User: The target is a bacterial CBS domain-containing protein.

Target sequence: MPIGEICNREVVVADTSLSVTEAAGLMRTHHVGDLVIVEDRGGRRHPVGILTDRDIAVEVVAAGVNPEALTAGDIMAAELATLGESEGLYEALRYMRDKGVRRMPVVDGDGALVGILTLDDLLTLFAEELTNVAKLLSRERQHETDVRR

Starting minibinder sequence: HSEFIRIARELAELLIDLFAKFNDDREFRERLRRVREAFRNGADDEEAFAEAIEEFLDVARDNPDYREIFRRVQ

A model of the two together, with the target as the first chain:
């Protein structure tokens, strides 16, 4: 199953030019701890970073810098890991494990934002799969024991 | 089917790795280690494999970070 089919398409985004104060406002309003930072390329949103509430606390508030004078682009991490929408679930899970992240933007073939994939989304799917395997194996054992249906 | 079991074991190994990566609780990590051994020891025994799955689900349900997700799966 391609991850583009299961990712969350309702992503809270911000442009790189959004002030840190405004970015914090978006986080508060939408009840999120991070924003996907995007650039407009040809009318389409391309993820270029992630800004977290921790980034603001550490790099702005603790540093004593004026949040009105900084933009999301100024403080976001320079490198962004993303997943392609056509990648499989197991490949995505391995990549998130290797990167040590609990969420990752999903992009199309041009690098434009499609959605966001979270570990919670994957855990729900795979927990259901494991439960079904356990039930299947239990039914096979019970069938063999009971001799008759 | 053995291919079905192999895939499920690989999935469980990946989930265990992720749980351990994002949760520092020592007791939780020790339980995860035991579940990982159970999956590996049960590779050729379907009954042991099913028991390992149920133990994994119990470990996840007992952890506050994962309980909500795994509660809904039943």
């Amino acid at each position: 199953m391609p991850i583009g089919e299961i990712c969350n398409r309702e992503v809270v985004v911000a442009d790189t030019s959004l002030s840190v104060t405004e970015a914090a406002g978006l986080m508060r309003t939408h009840h999120v701890g991070d924003l996907v930072i995007v650039e407009d390329r040809g009318g389409r949103r391309h993820p270029v970073g992630i800004l977290t509430d921790r980034d603001i606390a550490v790099e702005v508030v603790a540093a004593g810098v004026n949040p009105e004078a900084l933009t999301a682009g100024d403080i976001m991490a320079a490198e962004l890991a993303t997943l392609g929408e056509s990648e499989g679930l197991y490949e995505a899970l391995r990549y998130m494990r290797d990167k040590g992240v609990r969420r990752m933007p999903v992009v199309d073939g041009d690098g434009a934002l499609v959605g966001i994939l979270t570990l919670d989304d994957l855990l729900t799917l795979f927990a259901e799969e494991l439960t079904n395997v356990a039930k299947l194996l239990s039914r096979e054992r019970q069938h063999e024991t009971d001799v008759r249906r | 089917h053995s291919e079905f079991i192999r895939i499920a074991r690989e999935l469980a190994e990946l989930l265990i790795d992720l749980f351990a990566k994002f949760n520092d609780d020592r007791e939780f990590r020790e339980r995860l280690r035991r579940v990982r051994e159970a999956f590996r020891n049960g590779a050729d025994d379907e009954e042991a494999f099913a028991e390992a799955i149920e133990e994994f689900l119990d470990v996840a349900r007992d952890n506050p970070d994962y309980r909500e997700i795994f509660r809904r799966v039943q």

Expert: Every structure and outcome here is computed, with each mutation's effect inferred from a model of the complex rather than measured.

User: What does L to S at position 57 do to the binder?

Expert: The modelled interface deteriorates. L57, in the binder's third helix, rests against target T131, and the serine variant has no reliable pose. A small polar side chain probably cannot replace leucine's nonpolar surface.

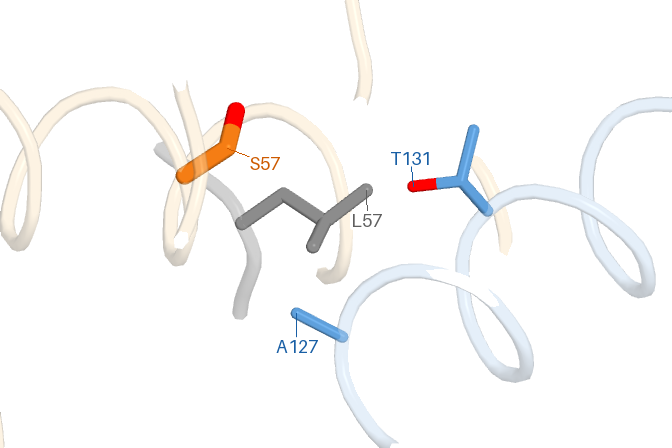
L to S at position 57 beside target A127 and T131, with the old side chain gray, the new one orange and target residues blue. These views use one predicted model apiece and draw its polar contacts as dashes; a bond that most other predictions lack is treated as absent in the text.

User: And V to A at position 73?

Expert: The predicted effect is positive, and this becomes the template. In the fourth helix, alanine keeps valine's contacts with target A127 and E128, while binder E10 gains a salt bridge to target R94. The smaller side chain may let the binder settle more comfortably.

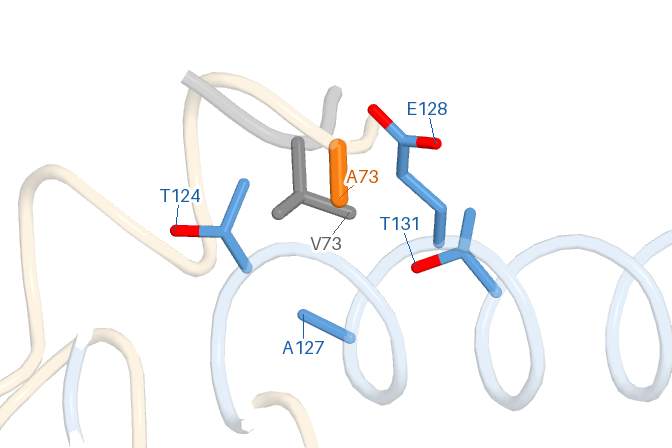
V to A at position 73, with target A127, E128 and T131.

User: What about F to D at position 70?

Expert: The modelled interaction gets much weaker, so alanine 73 remains the only adopted change. Binder F70 covers target A127, and with aspartate the complex cannot be placed confidently. Putting a charge against that nonpolar spot is probably costly.

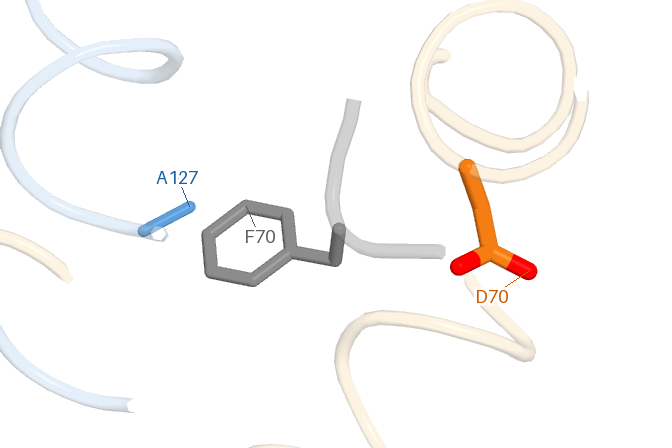
F to D at position 70, overlaid on the earlier design's pose beside target A127.

User: The next trial pairs E to Y at position 47 with E to W at position 54.

Expert: The predicted effect is about neutral, and neither is kept. Tyrosine lies against target R141 as glutamate does. Tryptophan extends position 54's reach from target A134 to T131 and K135, but the added contact brings no evident benefit.

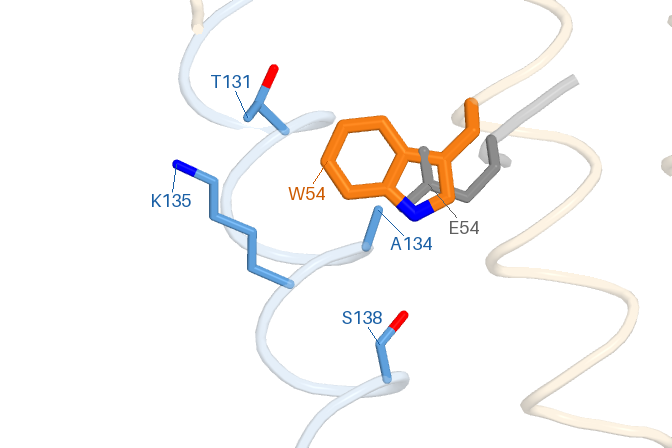
E to W at position 54, with target T131, A134 and K135.

User: How about L to F at position 11 with E to D at position 51?

Expert: The modelled interface deteriorates sharply, and the template stays. L11, in the binder's first helix, nestles among target Y90, F126, E129 and L130, while binder E51 has no steady target contact. The variant gives no dependable pose. Crowding at 11 is plausible, though the pair cannot be separated.

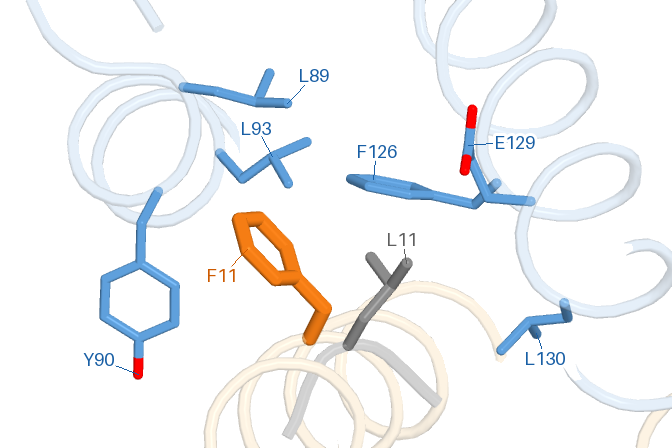
L to F at position 11, with target Y90, F126, E129 and L130.

User: What follows from L to M at position 18 and F to W at position 56?

Expert: Together they are predicted to weaken binding greatly and are dropped. Binder L18 meets target L93, R97 and L119, and binder F56 meets target L130. A longer chain or a larger ring might not fit, but with no trustworthy pose, neither can be singled out.

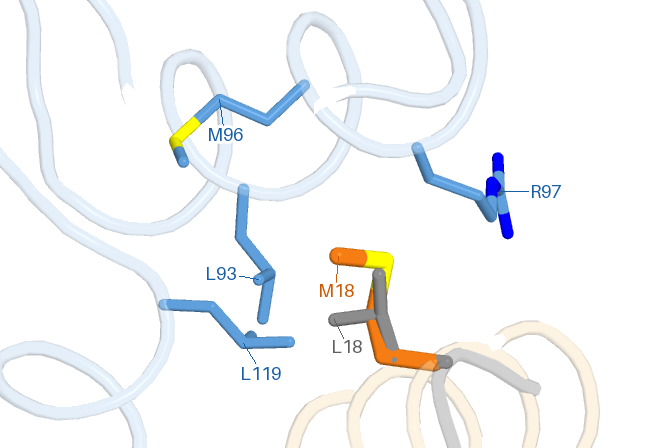
L to M at position 18, with target L93, R97 and L119.

User: And L to Y at position 11 with F to I at position 70?

Expert: The predicted effect is negative, so the template holds. Tyrosine keeps target Y90 and F126 but trades E129 and L130 for L89 and L93, while isoleucine only grazes target A127. Binder F4 loses target L136, binder A8 loses target V133, and the bridge to target R94 goes. Despite new contacts elsewhere, this suggests a less favorable seating.

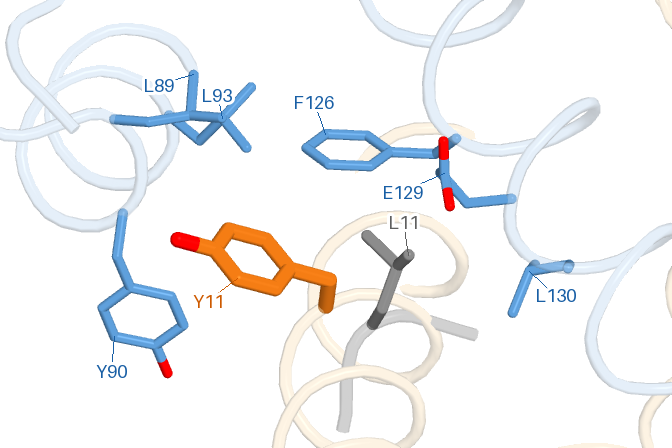
L to Y at position 11, with target L89, Y90, L93, F126 and L130.

User: What does F to V at position 22 do?

Expert: The modelled interaction becomes far weaker, and phenylalanine stays. Binder F22 spans the target's G100, V101 and R102 loop and reaches L119. Valine keeps the loop but misses L119, and the same contacts to target L136, V133 and R94 disappear as in the previous trial. The ring's reach probably helps anchor the first helix.

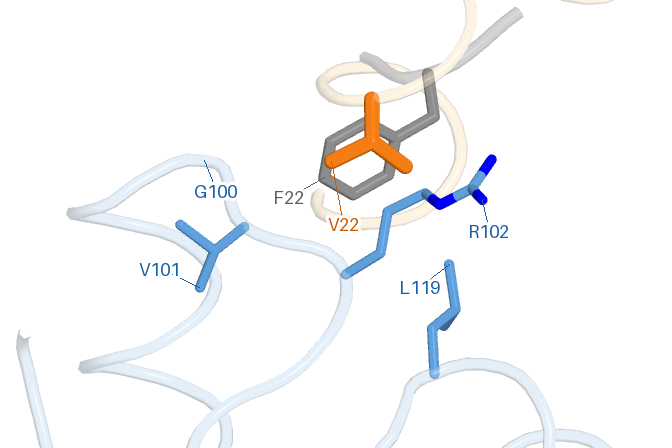
F to V at position 22, with target G100, V101, R102 and L119.

User: What about L to W at position 18?

Expert: It is predicted to weaken binding severely and is not kept. Leucine fits against target L93, R97 and L119, whereas tryptophan leaves the pose uncertain. The space is probably too tight for its double ring.

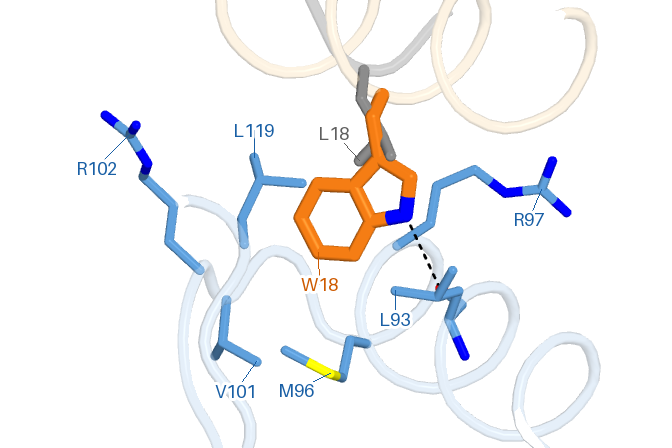
L to W at position 18, with target L93, M96, R97 and L119.

User: And Y to H at position 66?

Expert: The predicted effect is strongly negative, so tyrosine remains. Y66 lies on target L123 from a binder loop, and the histidine variant has no convincing placement. Its smaller, more polar ring may cover that leucine poorly.

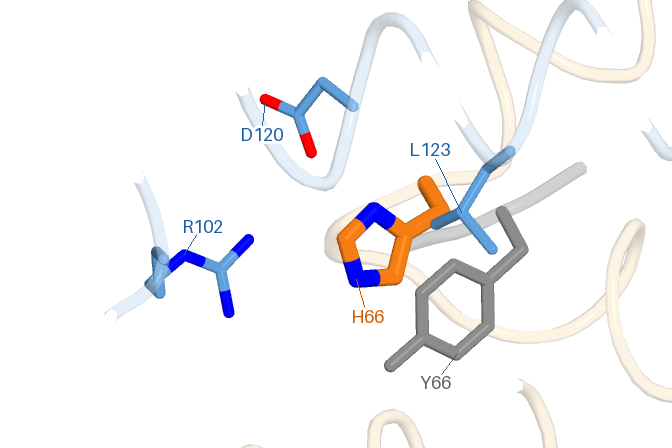
Y to H at position 66, with target R102, D120 and L123.

User: How do I to K at position 69 and A to H at position 73 fare?

Expert: The modelled interface deteriorates greatly, and both are discarded. Binder I69 touches target D120, L123 and T124, and binder A73 touches target A127 and E128. No reliable pose remains. Charge at 69 or bulk at 73 could each disturb the fourth helix's fit.

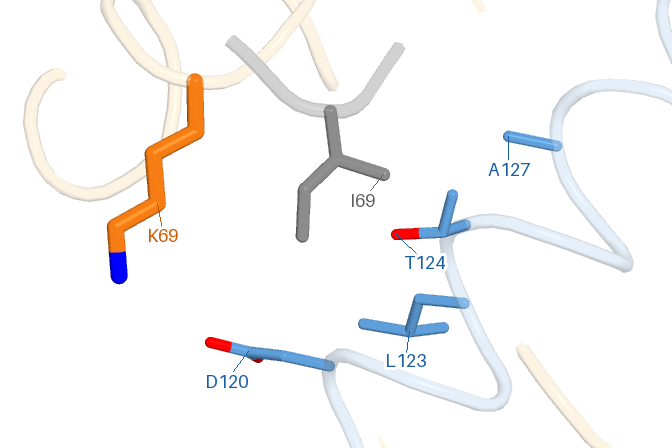
I to K at position 69, overlaid on the earlier design's pose beside target D120, L123 and T124.

User: Next comes K to R at position 21 with I to L at position 53.

Expert: The modelled interaction gets much stronger, and both enter the template. Lysine only brushes target R97 and G100, whereas arginine settles against G100. In the outgoing template, binder I53 contacts just target A134, while leucine also reaches L130 and V133. Its branching farther from the backbone may suit this nonpolar patch, though either mutation could drive the gain.

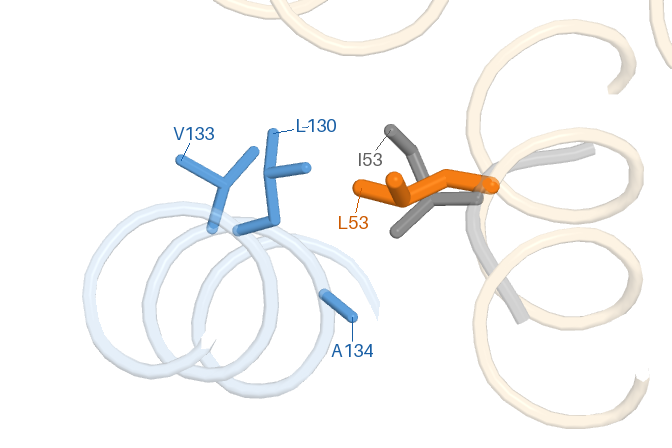
I to L at position 53, with target L130, V133 and A134.

User: What about A to G at position 50 with E to R at position 51?

Expert: The modelled interface is essentially unchanged, as is the template. Glycine loosens alanine's contact with target L137, and position 51 only skims target R141 with either charge. Binder E54 gains a salt bridge to that arginine, so small gains and losses may cancel.

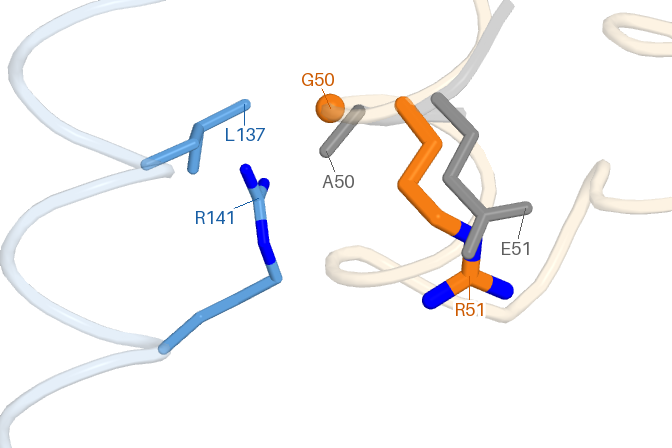
A to G at position 50 and E to R at position 51, with target L137 and R141.

User: And L to V at position 15 with R to E at position 21?

Expert: The pair is predicted to weaken binding and is left out. Valine exchanges leucine's contacts with target L93 and L123 for F126, and glutamate hardly reaches target R97 or G100. Looser contact at 21 may contribute, but the two effects are entangled.

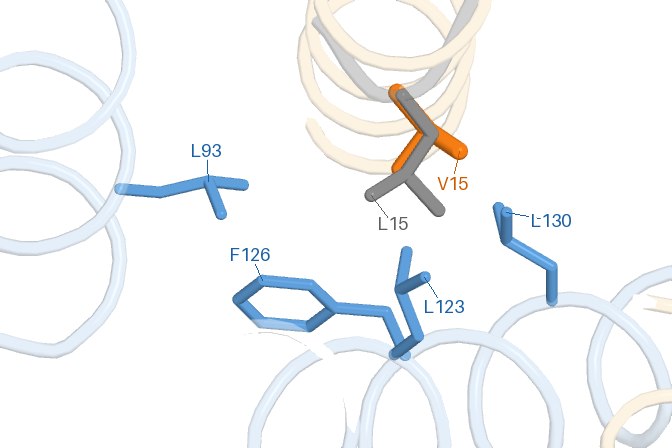
L to V at position 15, with target L93, L123 and F126.

User: What happens with E to Q at position 46 and L to H at position 53?

Expert: The predicted effect is heavily negative, so the template stands. Glutamine keeps target L137 and removes a like charge near target E140, which should be harmless. Histidine keeps target L130 and A134 but loses V133. A polar ring on this nonpolar patch is the likelier cause, though it is not tested alone.

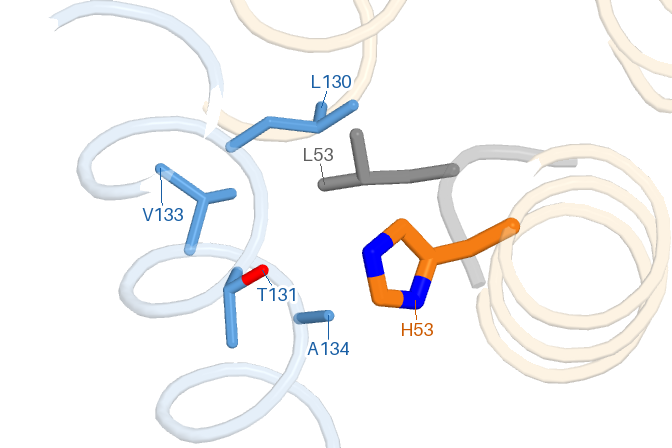
L to H at position 53, with target L130, V133 and A134.

User: How about L to V at position 53 with F to L at position 56?

Expert: The modelled interaction weakens a great deal, and neither is adopted. Valine also loses target V133, leucine at 56 retains only a trace of phenylalanine's contact with target L130, and binder L57 loses L130 too. The two smaller side chains probably leave this patch underfilled.

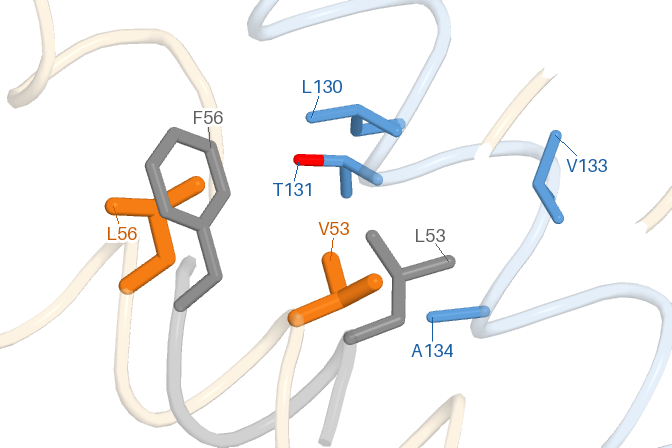
L to V at position 53 and F to L at position 56, with target L130, V133 and A134.

User: And E to A at position 47?

Expert: Predicted binding stays about level, so the template is retained. Glutamate lies against target R141, while alanine has no lasting target contact. That contact appears dispensable, consistent with the neutral trial containing tyrosine here.

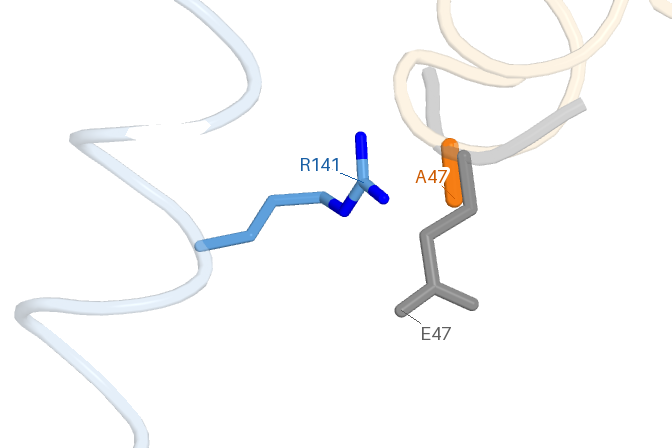
E to A at position 47, with target R141.

User: What about L to T at position 18 with E to R at position 51?

Expert: The modelled interface improves, and both are carried forward. Threonine only lightly touches leucine's partners, target L93, R97 and L119, and arginine loses glutamate's faint contact with target R141. Binder R21 gains target R97, and binder L15 shifts from target L93 and L123 to F126. Less bulk at 18 may let the helix reseat, but the contacts do not clearly explain the gain, and neither mutation is isolated.

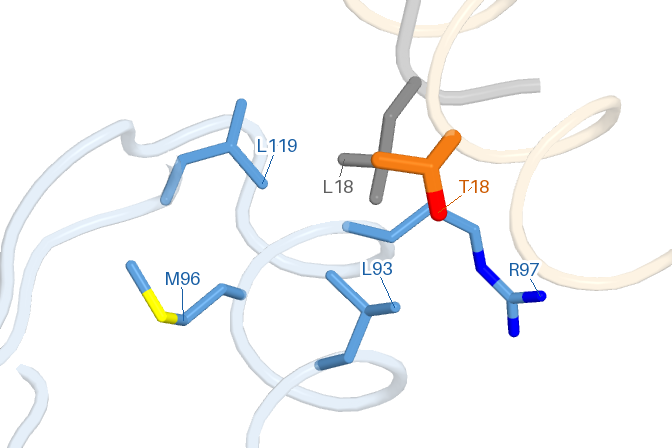
L to T at position 18, with target L93, R97 and L119.

User: Which design is best overall?

Expert: This latest template, whose modelled interface is confident and much improved over the start. It carries binder T18, R21, R51, L53 and A73.

Final sequence: HSEFIRIARELAELLIDTFARFNDDREFRERLRRVREAFRNGADDEEAFARALEEFLDVARDNPDYREIFRRAQ

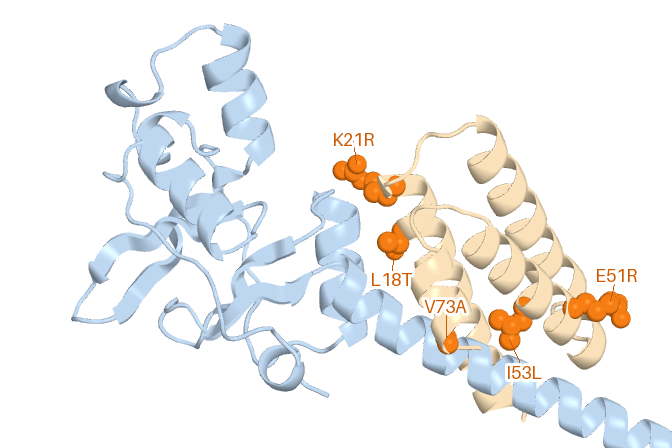
The whole final complex, with the target pale blue, the binder pale orange and side chains that differ from the start as orange spheres.

User: What does this target want from a binder?

Expert: The predictions favor well-fitted nonpolar side chains along its helices. Single mutations support binder F22 between the target's loop and L119, Y66 on target L123, F70 and a small A73 on target A127, and leucine at 57, which ends up on target L130.

Paired mutations suggest, less certainly, binder L11 by target Y90 and F126, L53 and F56 around target L130, I69 by target L123, arginine at 21 near target R97 and G100, and a compact residue at 18. Binder positions 47, 51 and 54 appear more tolerant.

The predictions discourage large rings at binder positions 11 and 18, shrinking the side chains at 22, 53 or 56, and putting charged or small polar groups on the nonpolar patches around target L123, A127 and L130.